# Antibody Fv variants against a Pseudomonas Tsi6 domain-containing protein

Target, a Tsi6 domain-containing protein from Pseudomonas: MITIRSTQMDALQRERYLKYARRLVPEVQNSCSVMVQAETENTLLEKILLNLQQAEQYGLFEDRHTKVFVECCFLLGADFHLQPDINKVLNSEGLTADMKVFQMLKKIDASFI

Starting Fv, numbered sequentially along each chain: VH: EVQLQESGPSLVKPSQTLSLTCSVTGDSVTRRYWSWIRKFPGNKLEYMGYINNKGIGNYHPSLKSRISITRDTSKNQHYLQLSSVTTEDTATYYCANKKLDYWGEGTLVTVSA VL: DIVLTQSPATLSVTPGDSVSLSCRASQSLYKVLHWYQQKSHESPRLLIKYANELMSGIPSRFSGSGSGTDFTLSINSVETEDFGMYFCQQSSVSLSTFGGGTKLEIK

Predicted starting complex, target first:
Amino acid sequence: MITIRSTQMDALQRERYLKYARRLVPEVQNSCSVMVQAETENTLLEKILLNLQQAEQYGLFEDRHTKVFVECCFLLGADFHLQPDINKVLNSEGLTADMKVFQMLKKIDASFI
Amino acid sequence: EVQLQESGPSLVKPSQTLSLTCSVTGDSVTRRYWSWIRKFPGNKLEYMGYINNKGIGNYHPSLKSRISITRDTSKNQHYLQLSSVTTEDTATYYCANKKLDYWGEGTLVTVSA
Amino acid sequence: DIVLTQSPATLSVTPGDSVSLSCRASQSLYKVLHWYQQKSHESPRLLIKYANELMSGIPSRFSGSGSGTDFTLSINSVETEDFGMYFCQQSSVSLSTFGGGTKLEIK
Repeated sequence: MITIRSTQMDALQRERYLKYARRLVPEVQNSCSVMVQAETENTLLEKILLNLQQAEQYGLFEDRHTKVFVECCFLLGADFHLQPDINKVLNSEGLTADMKVFQMLKKIDASFI
Repeated sequence: EVQLQESGPSLVKPSQTLSLTCSVTGDSVTRRYWSWIRKFPGNKLEYMGYINNKGIGNYHPSLKSRISITRDTSKNQHYLQLSSVTTEDTATYYCANKKLDYWGEGTLVTVSA
Repeated sequence: DIVLTQSPATLSVTPGDSVSLSCRASQSLYKVLHWYQQKSHESPRLLIKYANELMSGIPSRFSGSGSGTDFTLSINSVETEDFGMYFCQQSSVSLSTFGGGTKLEIK
């Protein structure tokens, strides 16, 4: 029972992620063009899927939140979210997803000198 | 205090390459992200792109085949090159930091036969 | 691309009037939306950051509000020095975009 239901949920979740990640490929190619111009479509898809899994661990599930997170990964590096100020915001239990994304973006903007 | 000054030709012929220089004083050109913005005769602003602190450019999709933003650390300058210009590229060109809180004075470039 | 639609395109007023300028985004910006003023023959000047944070040195008659997709710049009792262009701008890690601008002109 548990194993069968878990397997079905995994397959449905993976298909949903894959469908969404495929829509993000052209958007990343457009907004991050120089950073990804040497990437194949399949390589981009794999990186996007990993970025989506990371975003989910921070409580970011909606398209509008995860798109921003994915773009930050390509523009700033896949580990941008590990910077102390940013990581603290993303792990905050007192912030909504909207506030996490806003505070993350504000921290990133402040880091541009 | 960071100060920015554009320089370059005020008149360029169609099909030529527009080349502008932004001279930076008050900080190192390698410490910041730098942007180019232009204002068309109808008071429309276009963000053309930026160069990051590693020297990598990211450009507006409509310009990416014609634009290059580069830097010279020894002269503390960054540069805009826009190839294959037409009269539609006539505009006032500004250099700025990525946060857009430091702007140069702007330089009018007319593209005319 | 994130599209910013400003309205109205032109606003004709008498000094002393209070006005509101609108900026609408094609997707949520949260509060990462900034306002600029540009007078004739000058570079753009940053007025407000993050929807409602007034920059140092900007008169208190300017204020901003909004989050998500709908943003407003308000000028309480317009002064003659306030005439010019007003732009909203979204800042992102990638490429910024500007709204089409609102011209504030004397009636």

All structures and binding outcomes described here are computed, not measured.

## The heavy chain at the target's C-terminus

The first variant carries heavy K99R in CDR-H3, where the lysine only grazes target D109 and A110. Predicted binding is stronger. The arginine lies against target D109 and F112 and forms a salt bridge with D109, probably helped by its longer reach and broad guanidinium group. This variant becomes the baseline.

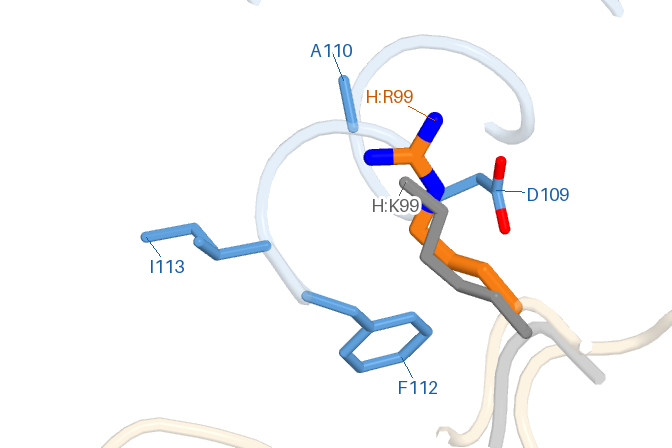
Heavy K99R, with the old side chain gray, the new one orange, and target D109, A110, F112 and I113 blue. In every panel, a dashed line is a polar contact in that particular model; only those that persist from model to model count as bonds in the text.

Heavy Y33H replaces a CDR-H1 tyrosine that rests on target F112. The edit is predicted to be neutral and is not kept. Histidine preserves that contact and makes a backbone-to-backbone hydrogen bond with target I113, while light S94 loses its bond to target S31. A smaller aromatic ring appears adequate here.

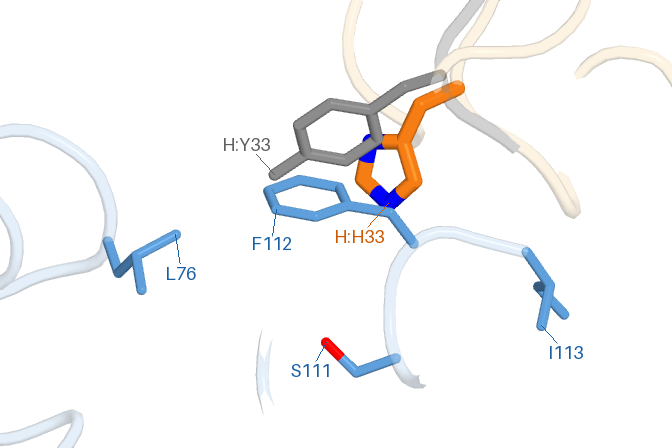
Heavy Y33H near target L76, S111, F112 and I113.

## The light chain along the target's last helix

Light K31P alters a CDR-L1 lysine in contact with target F102. The result is a predicted gain, and the edit joins the baseline. Proline still meets F102, and neighboring light Y30 shifts from target R64 and H65 toward D98 and F102, although light K49 loses its salt bridge to target D109. A nonpolar ring may suit the phenylalanine better than a charged side chain, and may also stiffen the loop.

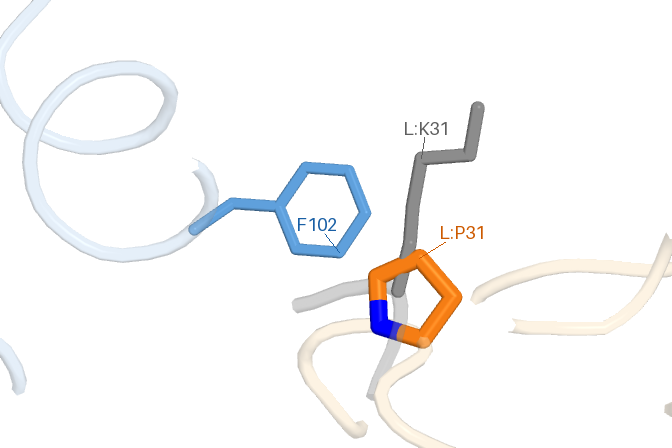
Light K31P beside target F102.

In CDR-L3, light S91P removes a serine that hydrogen-bonds to target D109. Predicted binding is essentially unchanged, so the serine stays. Proline makes no lasting contact with the target, and nearby contacts rearrange. The serine's bond seems dispensable, perhaps because other binder residues also engage D109.

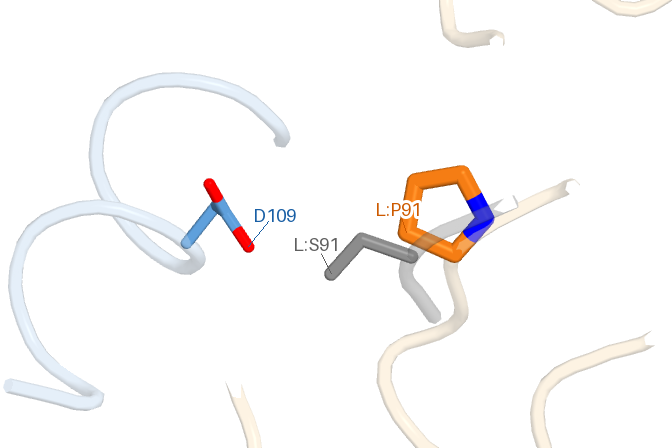
Light S91P beside target D109.

Light Y50P changes a CDR-L2 tyrosine that lies against target K106 and D109, hydrogen-bonding to the backbone of the former and to the latter. The predicted loss is large. Proline only brushes K106, and the salt bridge from light E53 to that lysine disappears. Proline probably lacks the reach to replace either the aromatic surface or the hydroxyl.

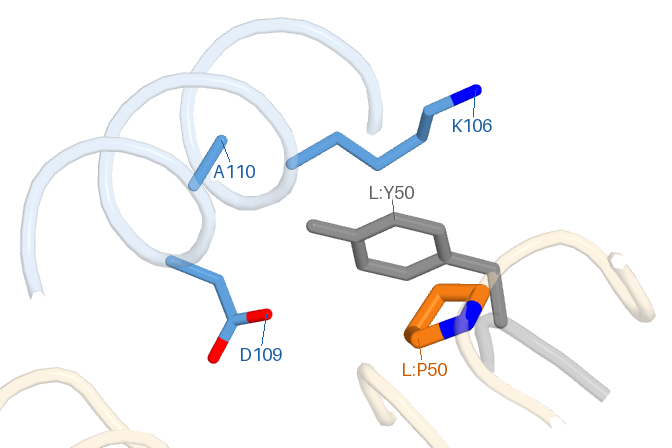
Light Y50P near target K106, D109 and A110.

The next variant combines light Y30M and light V32N in CDR-L1. The tyrosine hydrogen-bonds to target D98 and also touches V101, F102 and L105, while the valine contacts target F102, L105 and D109. The pair is superior by the score, and both edits enter the baseline. Methionine settles against target R64, H65 and V101, asparagine has no persistent target contact, and light Y50 picks up target F102. With so much contact given up, the interface does not readily explain the gain, and neither edit can be credited alone.

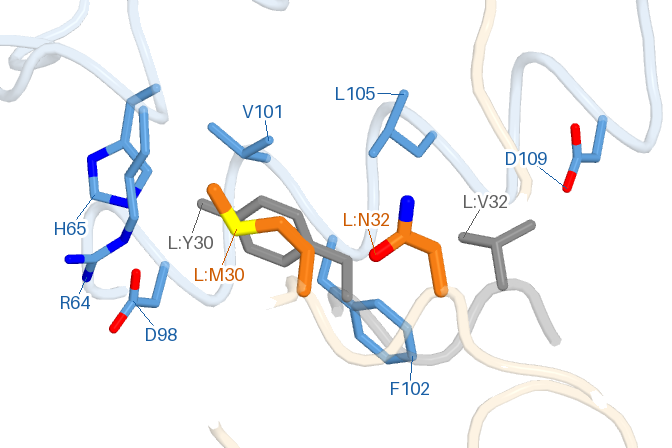
Light Y30M and V32N with target R64, H65, D98, V101, F102, L105 and D109.

## Heavy chain contacts around target F112 and I113

Heavy Y33N is paired with heavy Y50L. In the baseline, heavy Y33 covers target F112 and I113, and heavy Y50, in CDR-H2, just reaches target L75. Together the edits are predicted to be strongly deleterious. Asparagine retains only F112, leucine makes no sustained contact, and light S94 loses its bond to target S31. A small polar amide may fit this hydrophobic patch poorly, but either edit could be responsible.

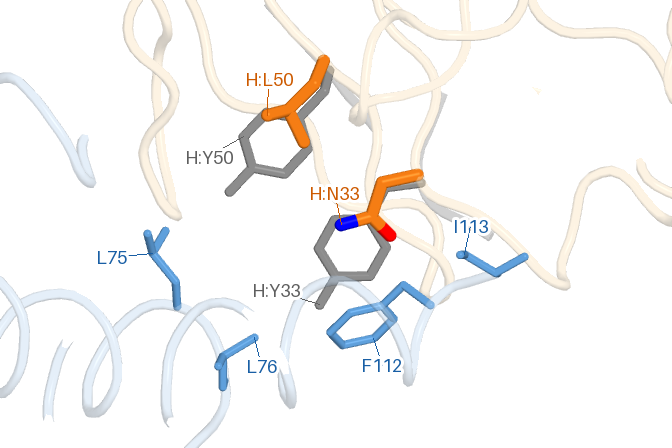
Heavy Y33N and Y50L near target L75, L76, F112 and I113.

Heavy K98R changes a CDR-H3 lysine that leans on target I113. This edit is expected to hurt, and the lysine stays. Arginine contacts target F112 instead and gains no salt bridge. Since the charge is conserved, its bulkier tip may be the problem.

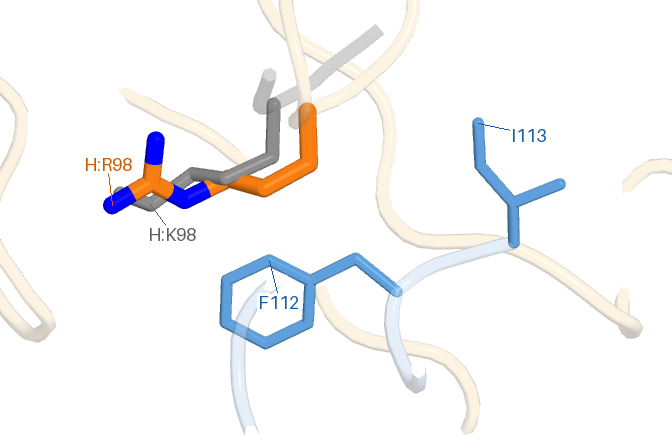
Heavy K98R beside target F112 and I113.

Heavy Y33Q puts glutamine in place of the ring that spans target F112 and I113. Predicted binding is much weaker. Glutamine keeps F112 but not I113, and light V93 loses contact with target L76. A flexible polar side chain is probably a poor substitute for a flat ring on this surface.

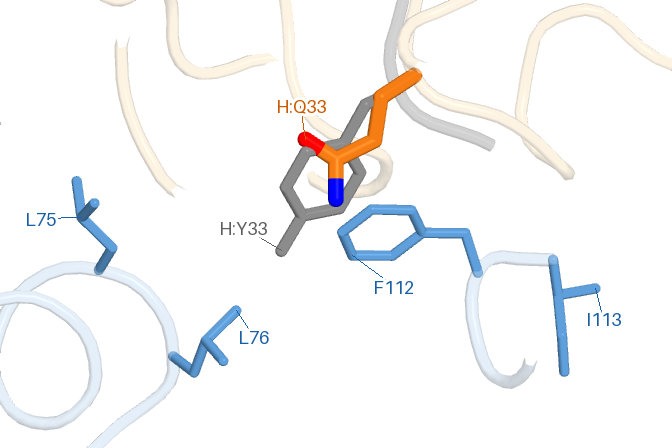
Heavy Y33Q near target L75, L76, F112 and I113.

## CDR-L2 at target K106

Light E53Y replaces the glutamate that forms a salt bridge with target K106. The variant is inferior by the score and is set aside. Tyrosine finds no stable partner on the target. Light K49 regains its salt bridge to target D109, but this apparently does not make up for the lost charge pair.

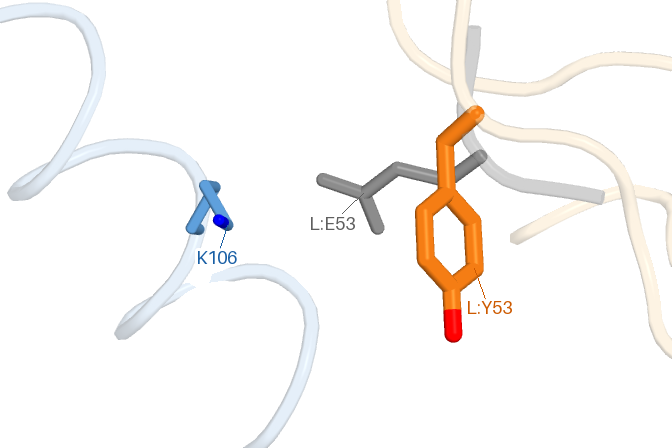
Light E53Y beside target K106.

## Heavy position 33 and the first CDRs

Heavy Y33A cuts the side chain lying on target F112 and I113 back to a methyl group. This gives a predicted loss, though a milder one than glutamine. Alanine scarcely reaches F112. Because it touches less than glutamine yet fares better, a polar group here may carry a cost beyond the loss of the ring.

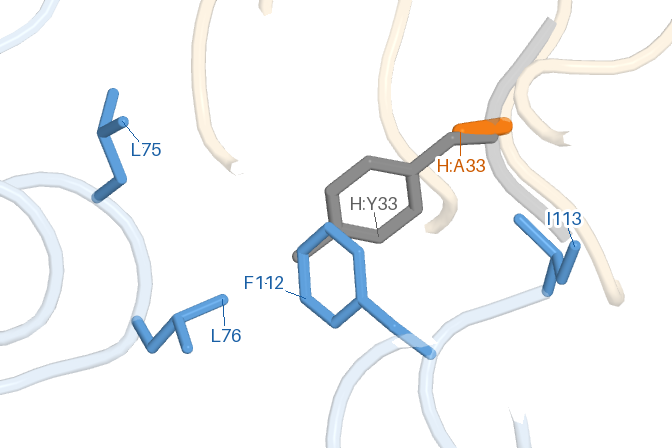
Heavy Y33A near target L75, L76, F112 and I113.

Heavy Y33F removes only the hydroxyl from the same tyrosine, the partner of target F112 and I113. The edit is predicted to be neutral, and the baseline keeps tyrosine. Phenylalanine holds both contacts and also reaches target L76. As with histidine, the result suggests that the ring matters and the hydroxyl adds little.

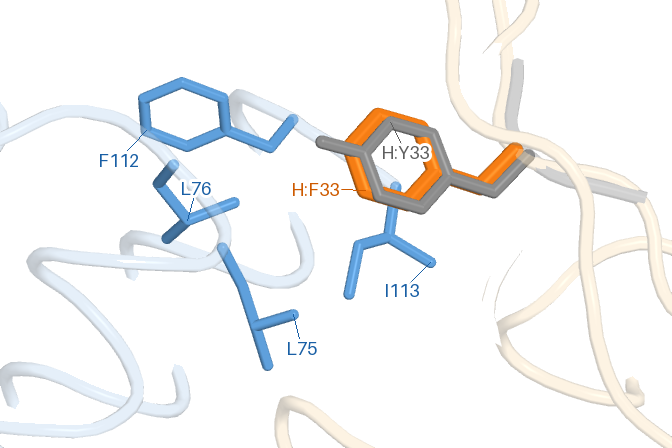
Heavy Y33F near target L75, L76, F112 and I113.

Heavy Y33S with heavy Y50L removes both the ring on target F112 and I113 and the one skimming target L75. The combination is expected to hurt substantially. Serine makes only glancing contact with F112 and I113, and leucine again has no steady partner. The outcome fits a need for a ring at heavy 33, though the leucine's share is unknown.

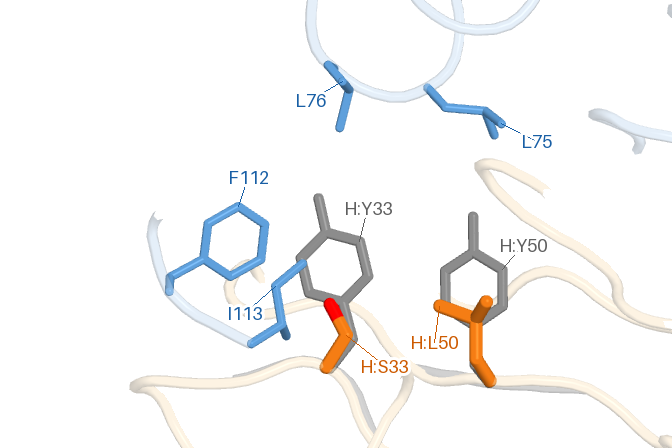
Heavy Y33S and Y50L near target L75, L76, F112 and I113.

Heavy Y33E introduces an acid where tyrosine meets target F112 and I113. A large predicted loss follows. Glutamate touches only F112, and placing a carboxylate against nonpolar side chains probably costs hydration without offering a compensating charge pair.

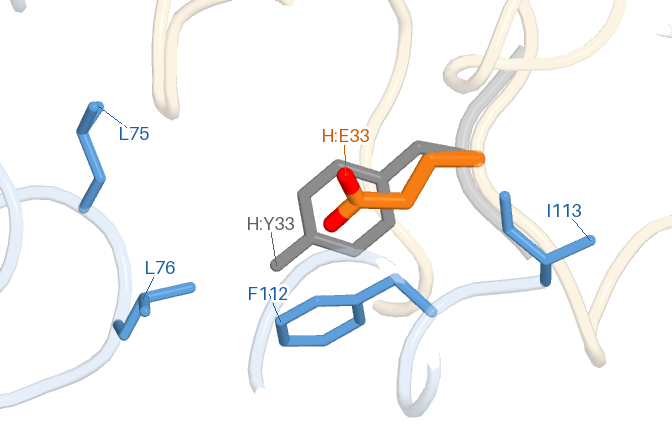
Heavy Y33E near target L75, L76, F112 and I113.

Another variant combines heavy Y33Q, at the contact with target F112 and I113, with light M30Y, which reverts the methionine touching target R64, H65 and V101. Predicted binding is weaker than the baseline's, but by less than with heavy Y33Q alone. Glutamine again keeps only F112. The restored tyrosine hydrogen-bonds to the backbone of target R64 and contacts H65, V68, V101, F102 and L105. This broad footprint may offset some of the loss, so methionine is not clearly the preferable residue at light 30. Neither edit is kept.

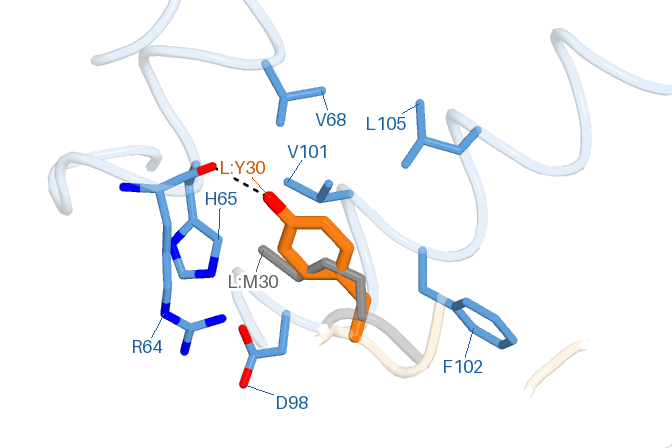
Light M30Y with target R64, H65, V68, D98, V101, F102 and L105.

## Position 50 in each chain

Heavy Y50W and light Y50M are made together. The heavy tyrosine grazes target L75, while the light tyrosine rests on target F102 and K106 and hydrogen-bonds to D109. The variant is far inferior by the score. Tryptophan makes fuller contact with L75, but methionine only skims F102 and K106 and loses the hydrogen bond. Given the proline result, the light edit is the likelier cause, although the two are not separated.

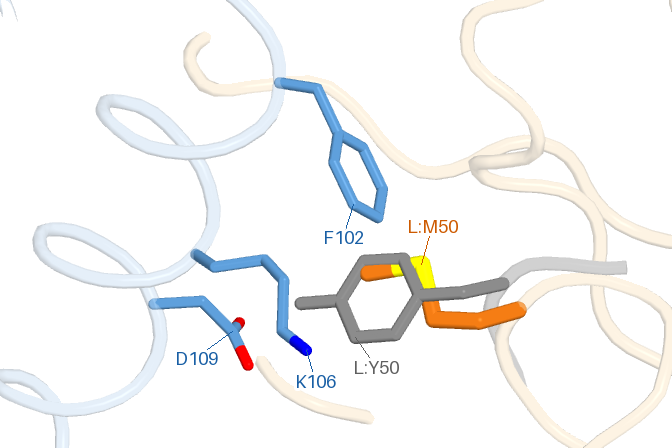
Light Y50M near target F102, K106 and D109.

Light Y50N on its own replaces the tyrosine that links target F102, K106 and D109. It is predicted to be strongly deleterious. Asparagine retains only F102, even as heavy R99 recovers a salt bridge with target D109. The amide is probably too short both to lie along K106 and to bond with D109.

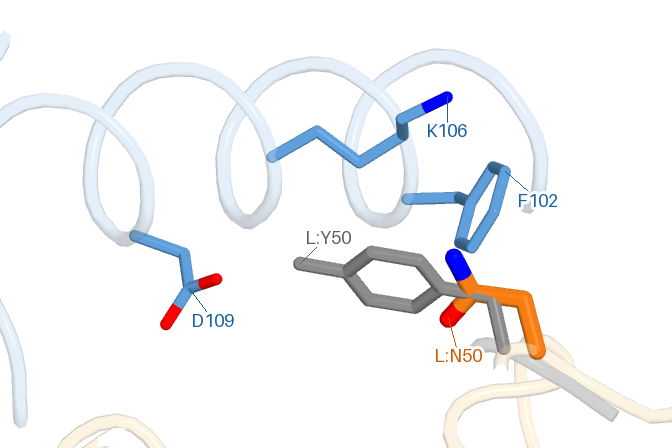
Light Y50N near target F102, K106 and D109.

## The final design

The best design carries heavy K99R and light Y30M, K31P and V32N. Its predicted binding is much stronger than that of the starting Fv, and its interface is modelled with confidence.

Final Fv: VH: EVQLQESGPSLVKPSQTLSLTCSVTGDSVTRRYWSWIRKFPGNKLEYMGYINNKGIGNYHPSLKSRISITRDTSKNQHYLQLSSVTTEDTATYYCANKRLDYWGEGTLVTVSA VL: DIVLTQSPATLSVTPGDSVSLSCRASQSLMPNLHWYQQKSHESPRLLIKYANELMSGIPSRFSGSGSGTDFTLSINSVETEDFGMYFCQQSSVSLSTFGGGTKLEIK

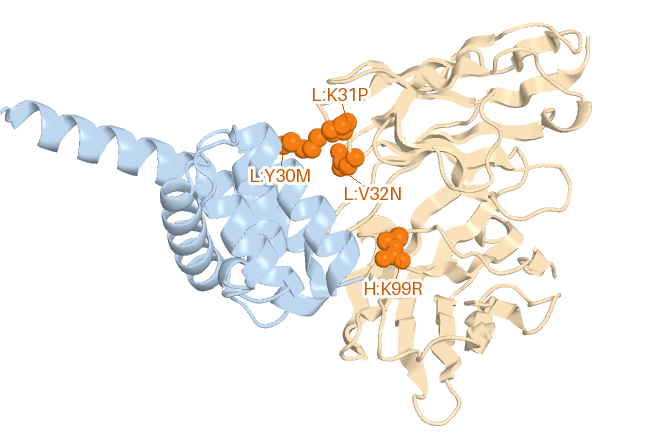
The final complex, with the target pale blue, the binder pale orange, and side chains that differ from the start as orange spheres.

## What the predictions favor against this target

The predictions favor aromatic residues at two sites. Heavy 33 needs a ring against target F112 and I113, with tyrosine, phenylalanine and histidine about equal. Light 50 favors tyrosine, which covers target F102 and K106 while hydrogen-bonding to D109.

Around these, the preferred residues are glutamate at light 53 opposite target K106, arginine at heavy 99 by target D109 and I113, lysine at heavy 98, and proline at light 31 against target F102. Light M30 and N32 are supported only as a pair, and the hydrogen bond from light S91 appears optional.

The final model also places light V93 against target E71, C72, L75 and L76, while heavy I56, N58, Y59 and P61 and light S94 engage target N30 to M35. These positions are unedited, so their preferences are unknown.

The predictions argue against small or nonaromatic polar side chains at heavy 33, especially glutamine and glutamate, as well as arginine at heavy 98, replacing light Y50, and giving up the charge pair between light E53 and target K106.